The starting design was a nanobody for which the model could find no convincing placement on its target, a DUF6455 domain-containing protein from Thalassovita. Nothing was measured in the laboratory: all structures and effects on binding were computed.

Target: MSFFDRLVRTVDLMPRLAQRLGINWQNRIDRDPYGAAEYRDALMRCAQCSNDGACRRWIEQVHTADAPPDYCANHALLLRLRDETRAEAAKTTAEPQD

Starting nanobody: QVQLQESGGGLVQAGGSLRVSCAASGRLFSIYPWAWFRQAPGKEREFLAAMFPLGLTFYGDSVRGRFTISRDYAKNSVDLQLDGLRPEDTAVYYCAAHETDPNEKGLSRKYYWGQGTQVTVSS

In silico complex, binder last:
């Protein structure tokens, strides 16, 4: 299987998995000067992942989640991005009114 | 239907440069993965470069640092700049795109290939 075939087979997994955690990759890329590099690295890990079938089934079964699957090669990255996204959202909605 | 059309191939001397272009019909230019491959007679098709959504690029090891994939917004094309060409780069260069069919699910449903453009590098 060629490198391009592996990329195409798995390229949809990262944004779909991230969405279940509340992460918007386009927003990260637009706002963070290192966001594009992080996304590229995440896609590379997915392209080499042997758990793409399990990941796809998880995505189909899970609408929202607090954490990615334990087997995910991007586990630590996604937890960090989840926490950053939740902190940003909390600032927007929890701004003091008094 | 997506249709891909390569252009820009030709004859060039070793050490020279060439730009090959891939234009898609319709509105698929910016939303699907695009790739360049090449195939010389008797060899397997070799991955060269890919451009994915959000502007991400990937390169094969044999061409990293010599070839550059980019978008040409004036021509609505995905181009491959071929620098430092060598006789071993002689091949038919193909572009490919992957499209999600609206009647199917997932990104691995459909590949589109161009007819190819010949690049010949003389010593």
């Amino acid at each position: 299987m060629s490198f391009f075939d592996r990329l195409v087979r798995t390229v949809d997994l990262m944004p779909r998995l991230a969405q279940r955690l509340g992460i918007n990759w386009q927003n990260r890329i637009d706002r963070d000067p290192y966001g594009a590099a992080e996304y590229r690295d995440a896609l590379m890990r997915c392209a080499q992942c042997s758990n793409d079938g399990a990941c796809r089934r998880w995505i189909e079964q899970v609408h929202t989640a607090d954490a990615p699957p334990d087997y995910c090669a991007n586990h630590a990255l996604l937890l960090r991005l989840r926490d950053e996204t939740r902190a940003e959202a909390a600032k927007t909605t929890a701004e003091p009114q008094d | 239907q997506v249709q891909l059309q390569e252009s820009g191939g030709g004859l060039v001397q070793a050490g020279g440069s060439l730009r090959v272009s891939c234009a898609a019909s319709g509105r698929l230019f910016s939303i699907y993965p695009w790739a360049w491959f090449r195939q010389a007679p008797g060899k397997e098709r070799e991955f060269l470069a890919a451009m994915f959504p959000l502007g991400l690029t990937f390169y094969g090891d044999s061409v990293r640092g010599r070839f550059t994939i980019s978008r040409d917004y004036a021509k609505n094309s995905v181009d491959l700049q071929l620098d430092g060409l060598r006789p071993e780069d002689t091949a038919v260069y193909y572009c490919a795109a992957h499209e999600t069919d609206p009647n199917e699910k997932g990104l691995s449903r459909k590949y589109y290939w161009g007819q190819g453009t010949q690049v010949t590098v003389s010593s």

Residues are numbered sequentially, without an antibody numbering scheme. Every substitution was in the binder, and each mutant was compared with the baseline, the best design up to that point.

A35D+F58L was predicted to impair binding. It put a charge into CDR1 and removed an aromatic ring from CDR2, but neither design had a dependable pose to explain the result.

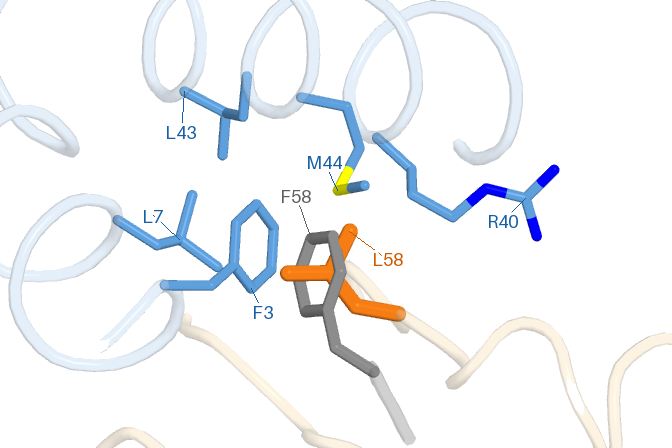
F58L near target F3, L7, R40, L43 and M44, with the old side chain gray, the new orange and target residues blue. Here and below, any dashes link polar atoms that lie close in one sampled model; some don't hold up in repeat predictions, and the text doesn't count them.

The predicted interaction between the target and the A50V+S108R mutant suffered. CDR2 gained a branched side chain and CDR3 a positive charge, with the placement still uncertain.

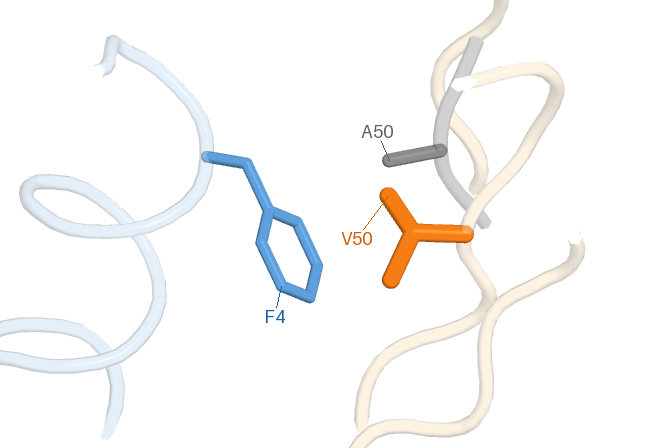
A50V beside target F4.

Predicted affinity for A50G+L56G went down. Two glycines in CDR2 removed nonpolar surface and may have loosened the loop, though there were again no reliable contacts to consult.

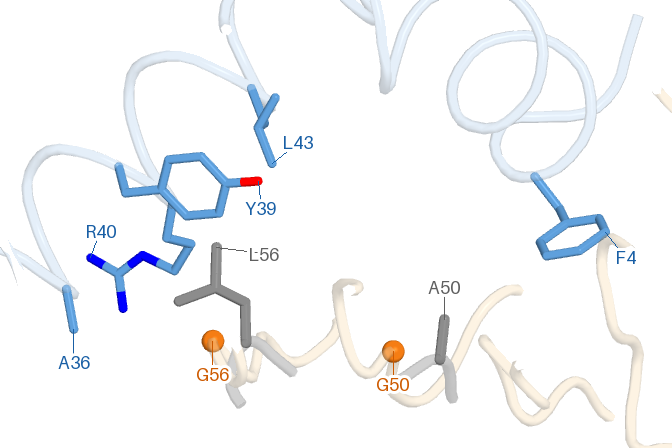
L56G and A50G with target F4, A36, Y39, R40 and L43.

The computed effect of H98V+P102Y was an improvement, and a defined pose emerged. In CDR3, V98 packed against target F4 and V8, while Y102 only grazed target R16 and R56. Valine plausibly suited that nonpolar patch better than histidine, although neither substitution was tested alone. The pair became the baseline.

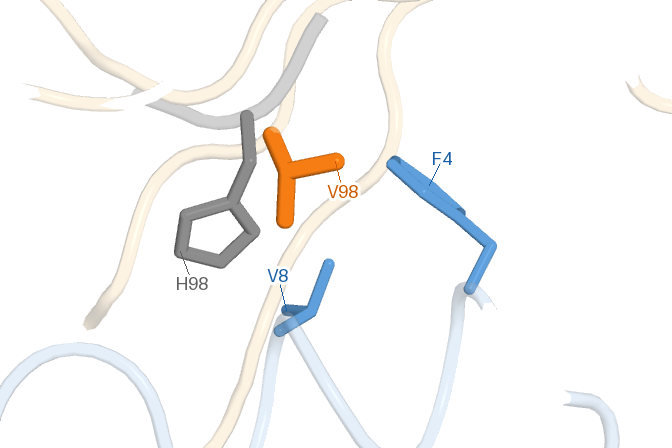
H98V with target F4 and V8.

With L56V installed, the nanobody was expected to be a superior binder. The shorter CDR2 side chain lay against target Y39 and R40, as leucine had, so local contacts did not explain the gain. Elsewhere, binder R109 lost a hydrogen bond to the backbone of target V8 but also moved clear of target R56, perhaps easing repulsion. L56V was carried forward.

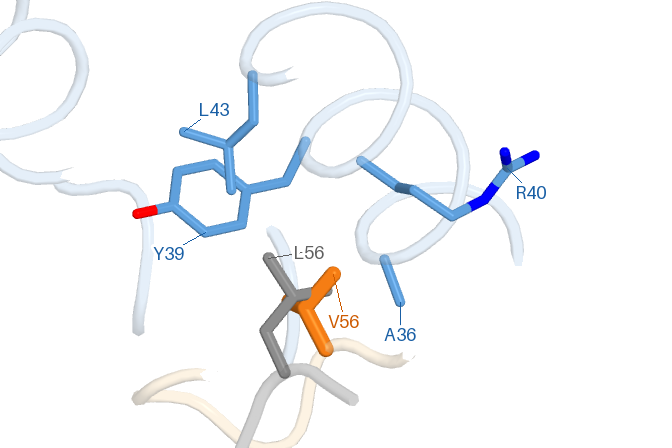
L56V with target A36, Y39, R40 and L43.

Y111W was predicted to weaken binding. The CDR3 tyrosine had both packed on target F4 and hydrogen-bonded to target D5; tryptophan kept only the packing. Binder F52 also lost touch with target V8. A new bond from binder R109 to the backbone of target R9 apparently did not compensate.

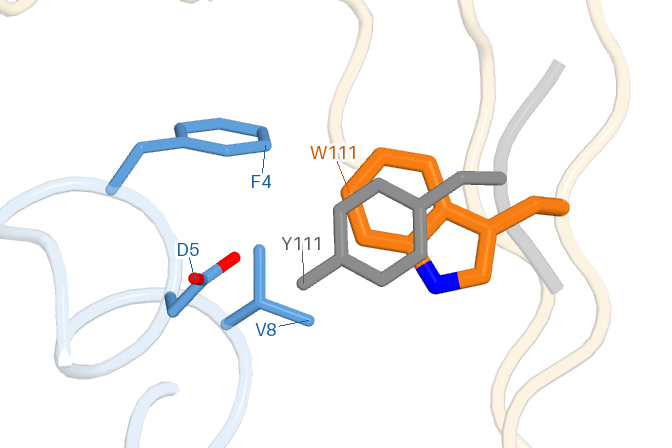
Y111W with target F4, D5 and V8.

The modelled interaction with P33I+R109I benefited. In CDR1, I33 kept proline's contacts with target F4 and V8 and extended to V11. In CDR3, I109 covered target V8 and R9 as arginine had, without placing one positive charge beside another. Either change could have accounted for the gain, and both entered the baseline.

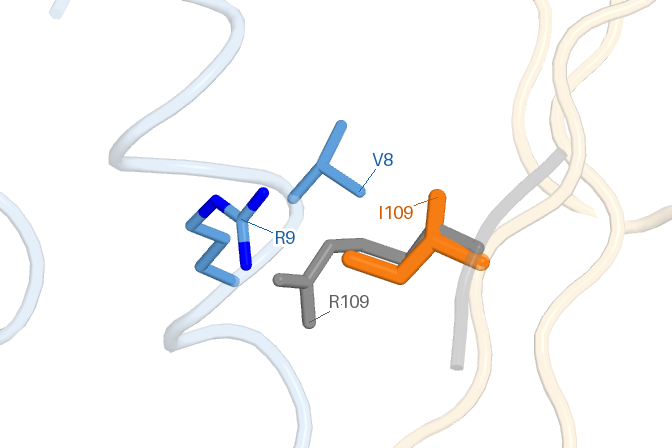
R109I with target V8 and R9.

Predicted affinity for Y102Q+L107W stayed about the same. In CDR3, Q102 gave up tyrosine's packing on target D12 and merely brushed R16, R56 and E60. W107 took up target D12 and R56 in place of leucine's contact with R9, and binder Y32 reached target V11. Gains and losses may have cancelled, and the baseline stood.

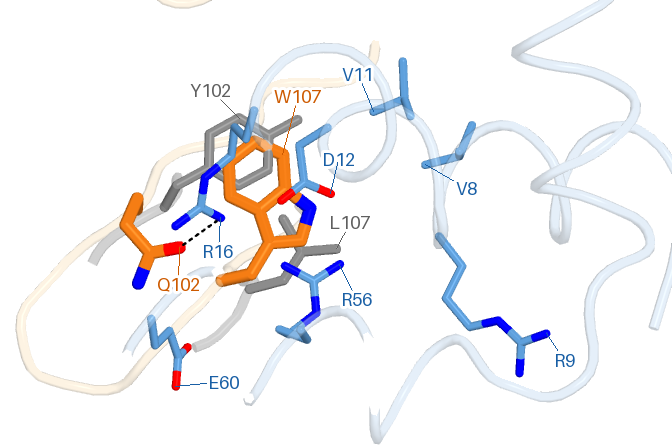
L107W and Y102Q with target R9, D12, R16, R56 and E60.

The computed effect of N103V was essentially neutral. Neither side chain at this CDR3 position made lasting contact with the target, which probably explained the indifference. Binder Y102 picked up target R16, but the substitution was not kept.

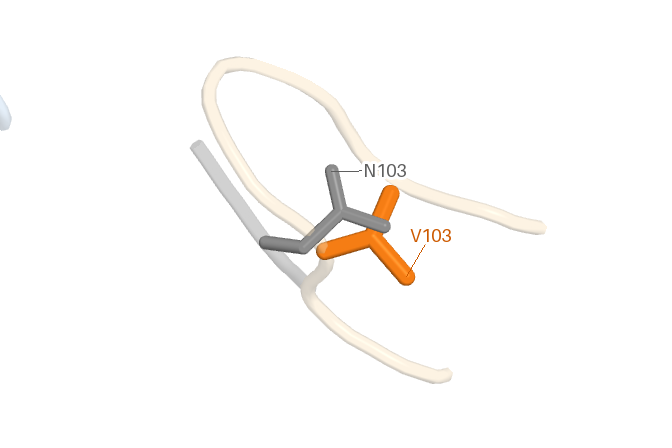
N103V, with no target residue close enough to be drawn.

With A50F+Y111L installed, the nanobody was predicted to be a far inferior binder. F50 added target L7 to alanine's contact with F4, and binder F52 reached target L43 and M44. However, binder I33 and A35 lost target F4, and binder F47 lost target F3, suggesting that the large ring crowded its neighbours. L111 still touched target F4 but could not bond to D5, so the damage may have been shared.

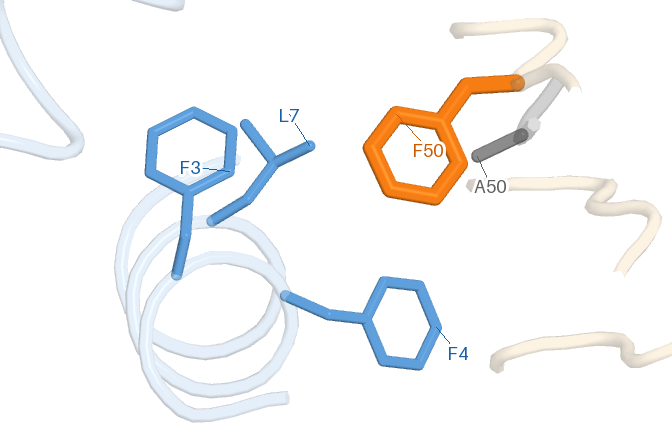
A50F with target F3, F4 and L7.

F52Y+Y111R was expected to impair binding. In CDR2, Y52 kept target L7 and V11 but lost F4. R111 formed a salt bridge with target D5, yet it too left F4. Binder I109 slipped off target R9, and binder R64 approached the like-charged target R40. Pairing with the aspartate seemed insufficient to offset these costs.

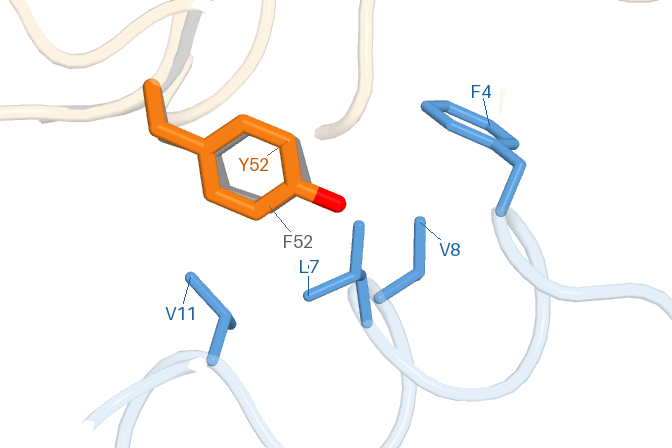
F52Y with target F4, L7, V8 and V11.

The predicted interaction with the F58Y mutant suffered. Phenylalanine had rested on target L7, R40, L43 and M44; tyrosine kept L7 and M44 and reached F3, but lost R40 and L43. Binder F47 lost target F3, and binder Y102 shifted from target D12 to E60. The added hydroxyl appeared to fit this largely nonpolar site poorly.

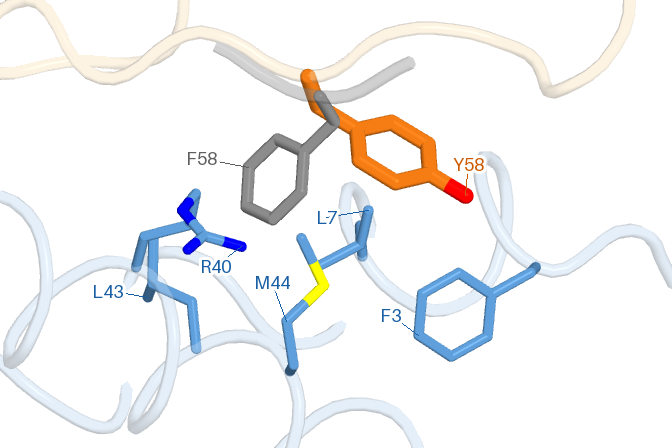
F58Y with target F3, L7, R40, L43 and M44.

Predicted affinity for F58I+I109M went down. I58 no longer reached target L43, M109 held target V8 but not R9, and binder F52 lost target F4. Both replacements were hydrophobic, so shape was the likelier problem, at either or both positions.

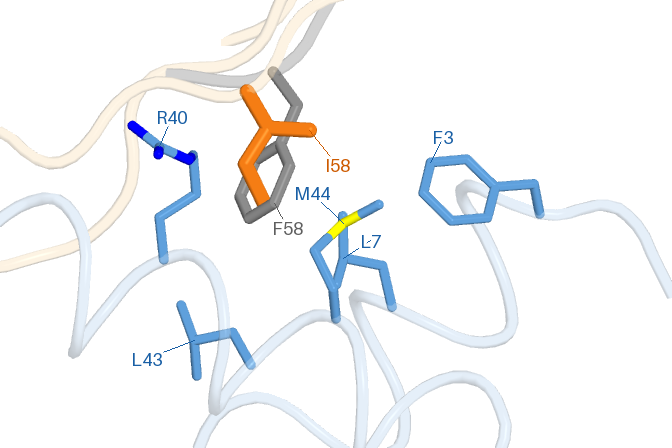
F58I with target F3, L7, R40, L43 and M44.

The computed effect of F58Y+Y111F was a large reduction. Y58 made the same contacts as before, and binder F47 again lost target F3. F111 stayed on target F4 but lacked the hydroxyl that bonded to D5. Since F58Y alone had cost less, the comparison pointed to that hydrogen bond as valuable.

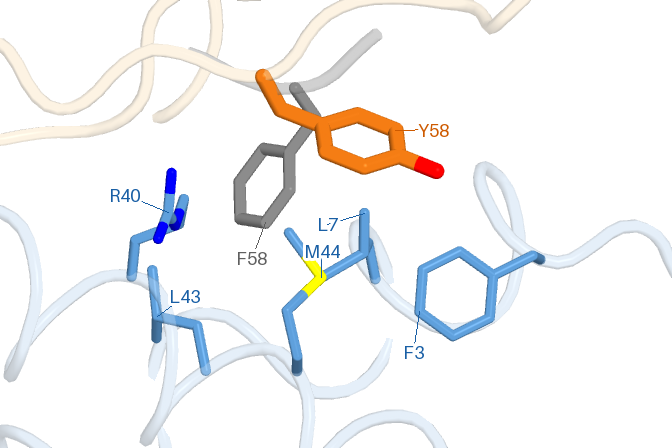
F58Y beside target F3, L7, R40, L43 and M44.

With F52W+V56D installed, the nanobody was expected to be a much poorer binder, and it no longer had a credible pose. F52 had packed on target F4, L7 and V11, and V56 on target Y39 and R40. Tryptophan may have been too bulky, or aspartate too costly to bury even near an arginine; the two could not be separated.

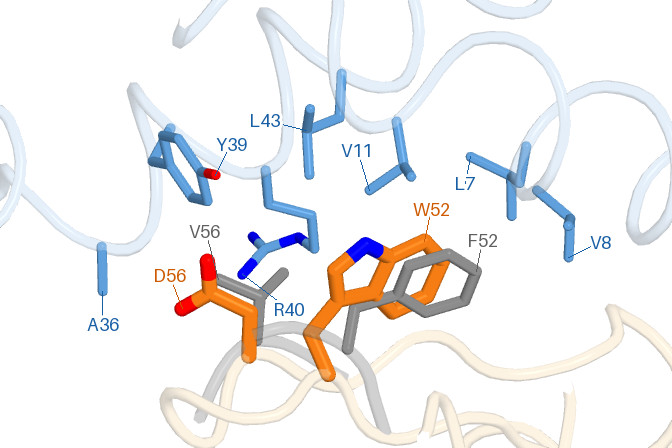
F52W and V56D, laid onto the baseline pose, with target L7, V8, V11, A36, Y39, R40 and L43.

D101R+Y102N was predicted to improve binding. In CDR3, N102 preserved the contact with target D12 and both packed against and hydrogen-bonded to target R16. A short amide plausibly suited this charged edge. Position 101 had no persistent target contact before or after, though an indirect effect of its charge reversal remained possible. Both substitutions were kept.

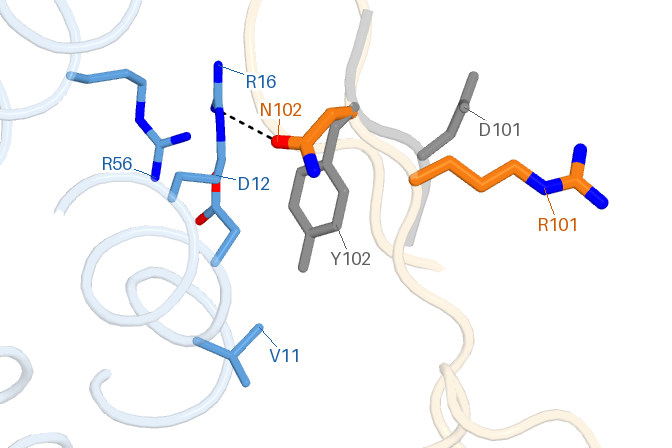
Y102N and D101R with target V11, D12, R16 and R56.

That mutant was the best overall. Carrying P33I+L56V+H98V+D101R+P102N+R109I relative to the start, it had a confidently modelled interface and far better predicted binding.

Final nanobody: QVQLQESGGGLVQAGGSLRVSCAASGRLFSIYIWAWFRQAPGKEREFLAAMFPLGVTFYGDSVRGRFTISRDYAKNSVDLQLDGLRPEDTAVYYCAAVETRNNEKGLSIKYYWGQGTQVTVSS

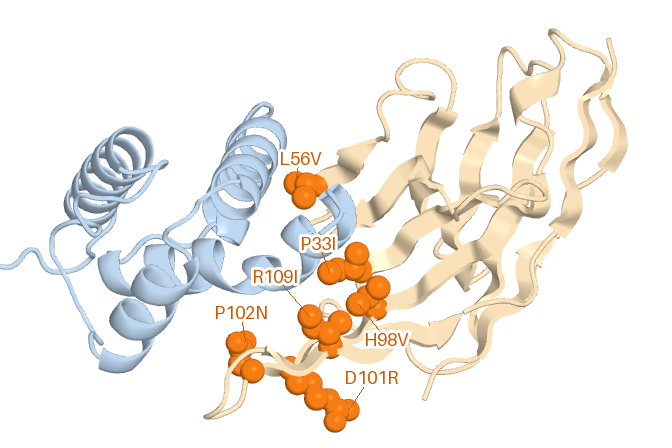
The final complex, with the target pale blue, the binder pale orange and side chains differing from the start as orange spheres.

The predictions favored close-fitting nonpolar cover for a helical surface centred on target F4. That ring was surrounded by binder I33, A35, A50, F52, V98, Y111 and framework F37 and F47. Binder I33, V98 and I109 had each arrived in a favorable pair of substitutions, and aliphatic side chains at all three positions appeared to suit the stretch from target F4 to V11. In CDR2, the predictions preferred phenylalanine at 58, spanning target F3, L7, R40, L43 and M44, and valine at 56, against target A36 and Y39. Binder L54 lay on target W25, Q26, I29 and Y39 but was never varied.

At the polar margins, the favored residues were tyrosine at binder 111, which alone served both target F4 and D5, and asparagine at 102, bonded to target R16. Binder 103 seemed tolerant. The predictions argued against replacing binder F58 or Y111 and, less firmly because those substitutions came in pairs, against changing A50, enlarging F52, or putting acidic residues at 35 or 56.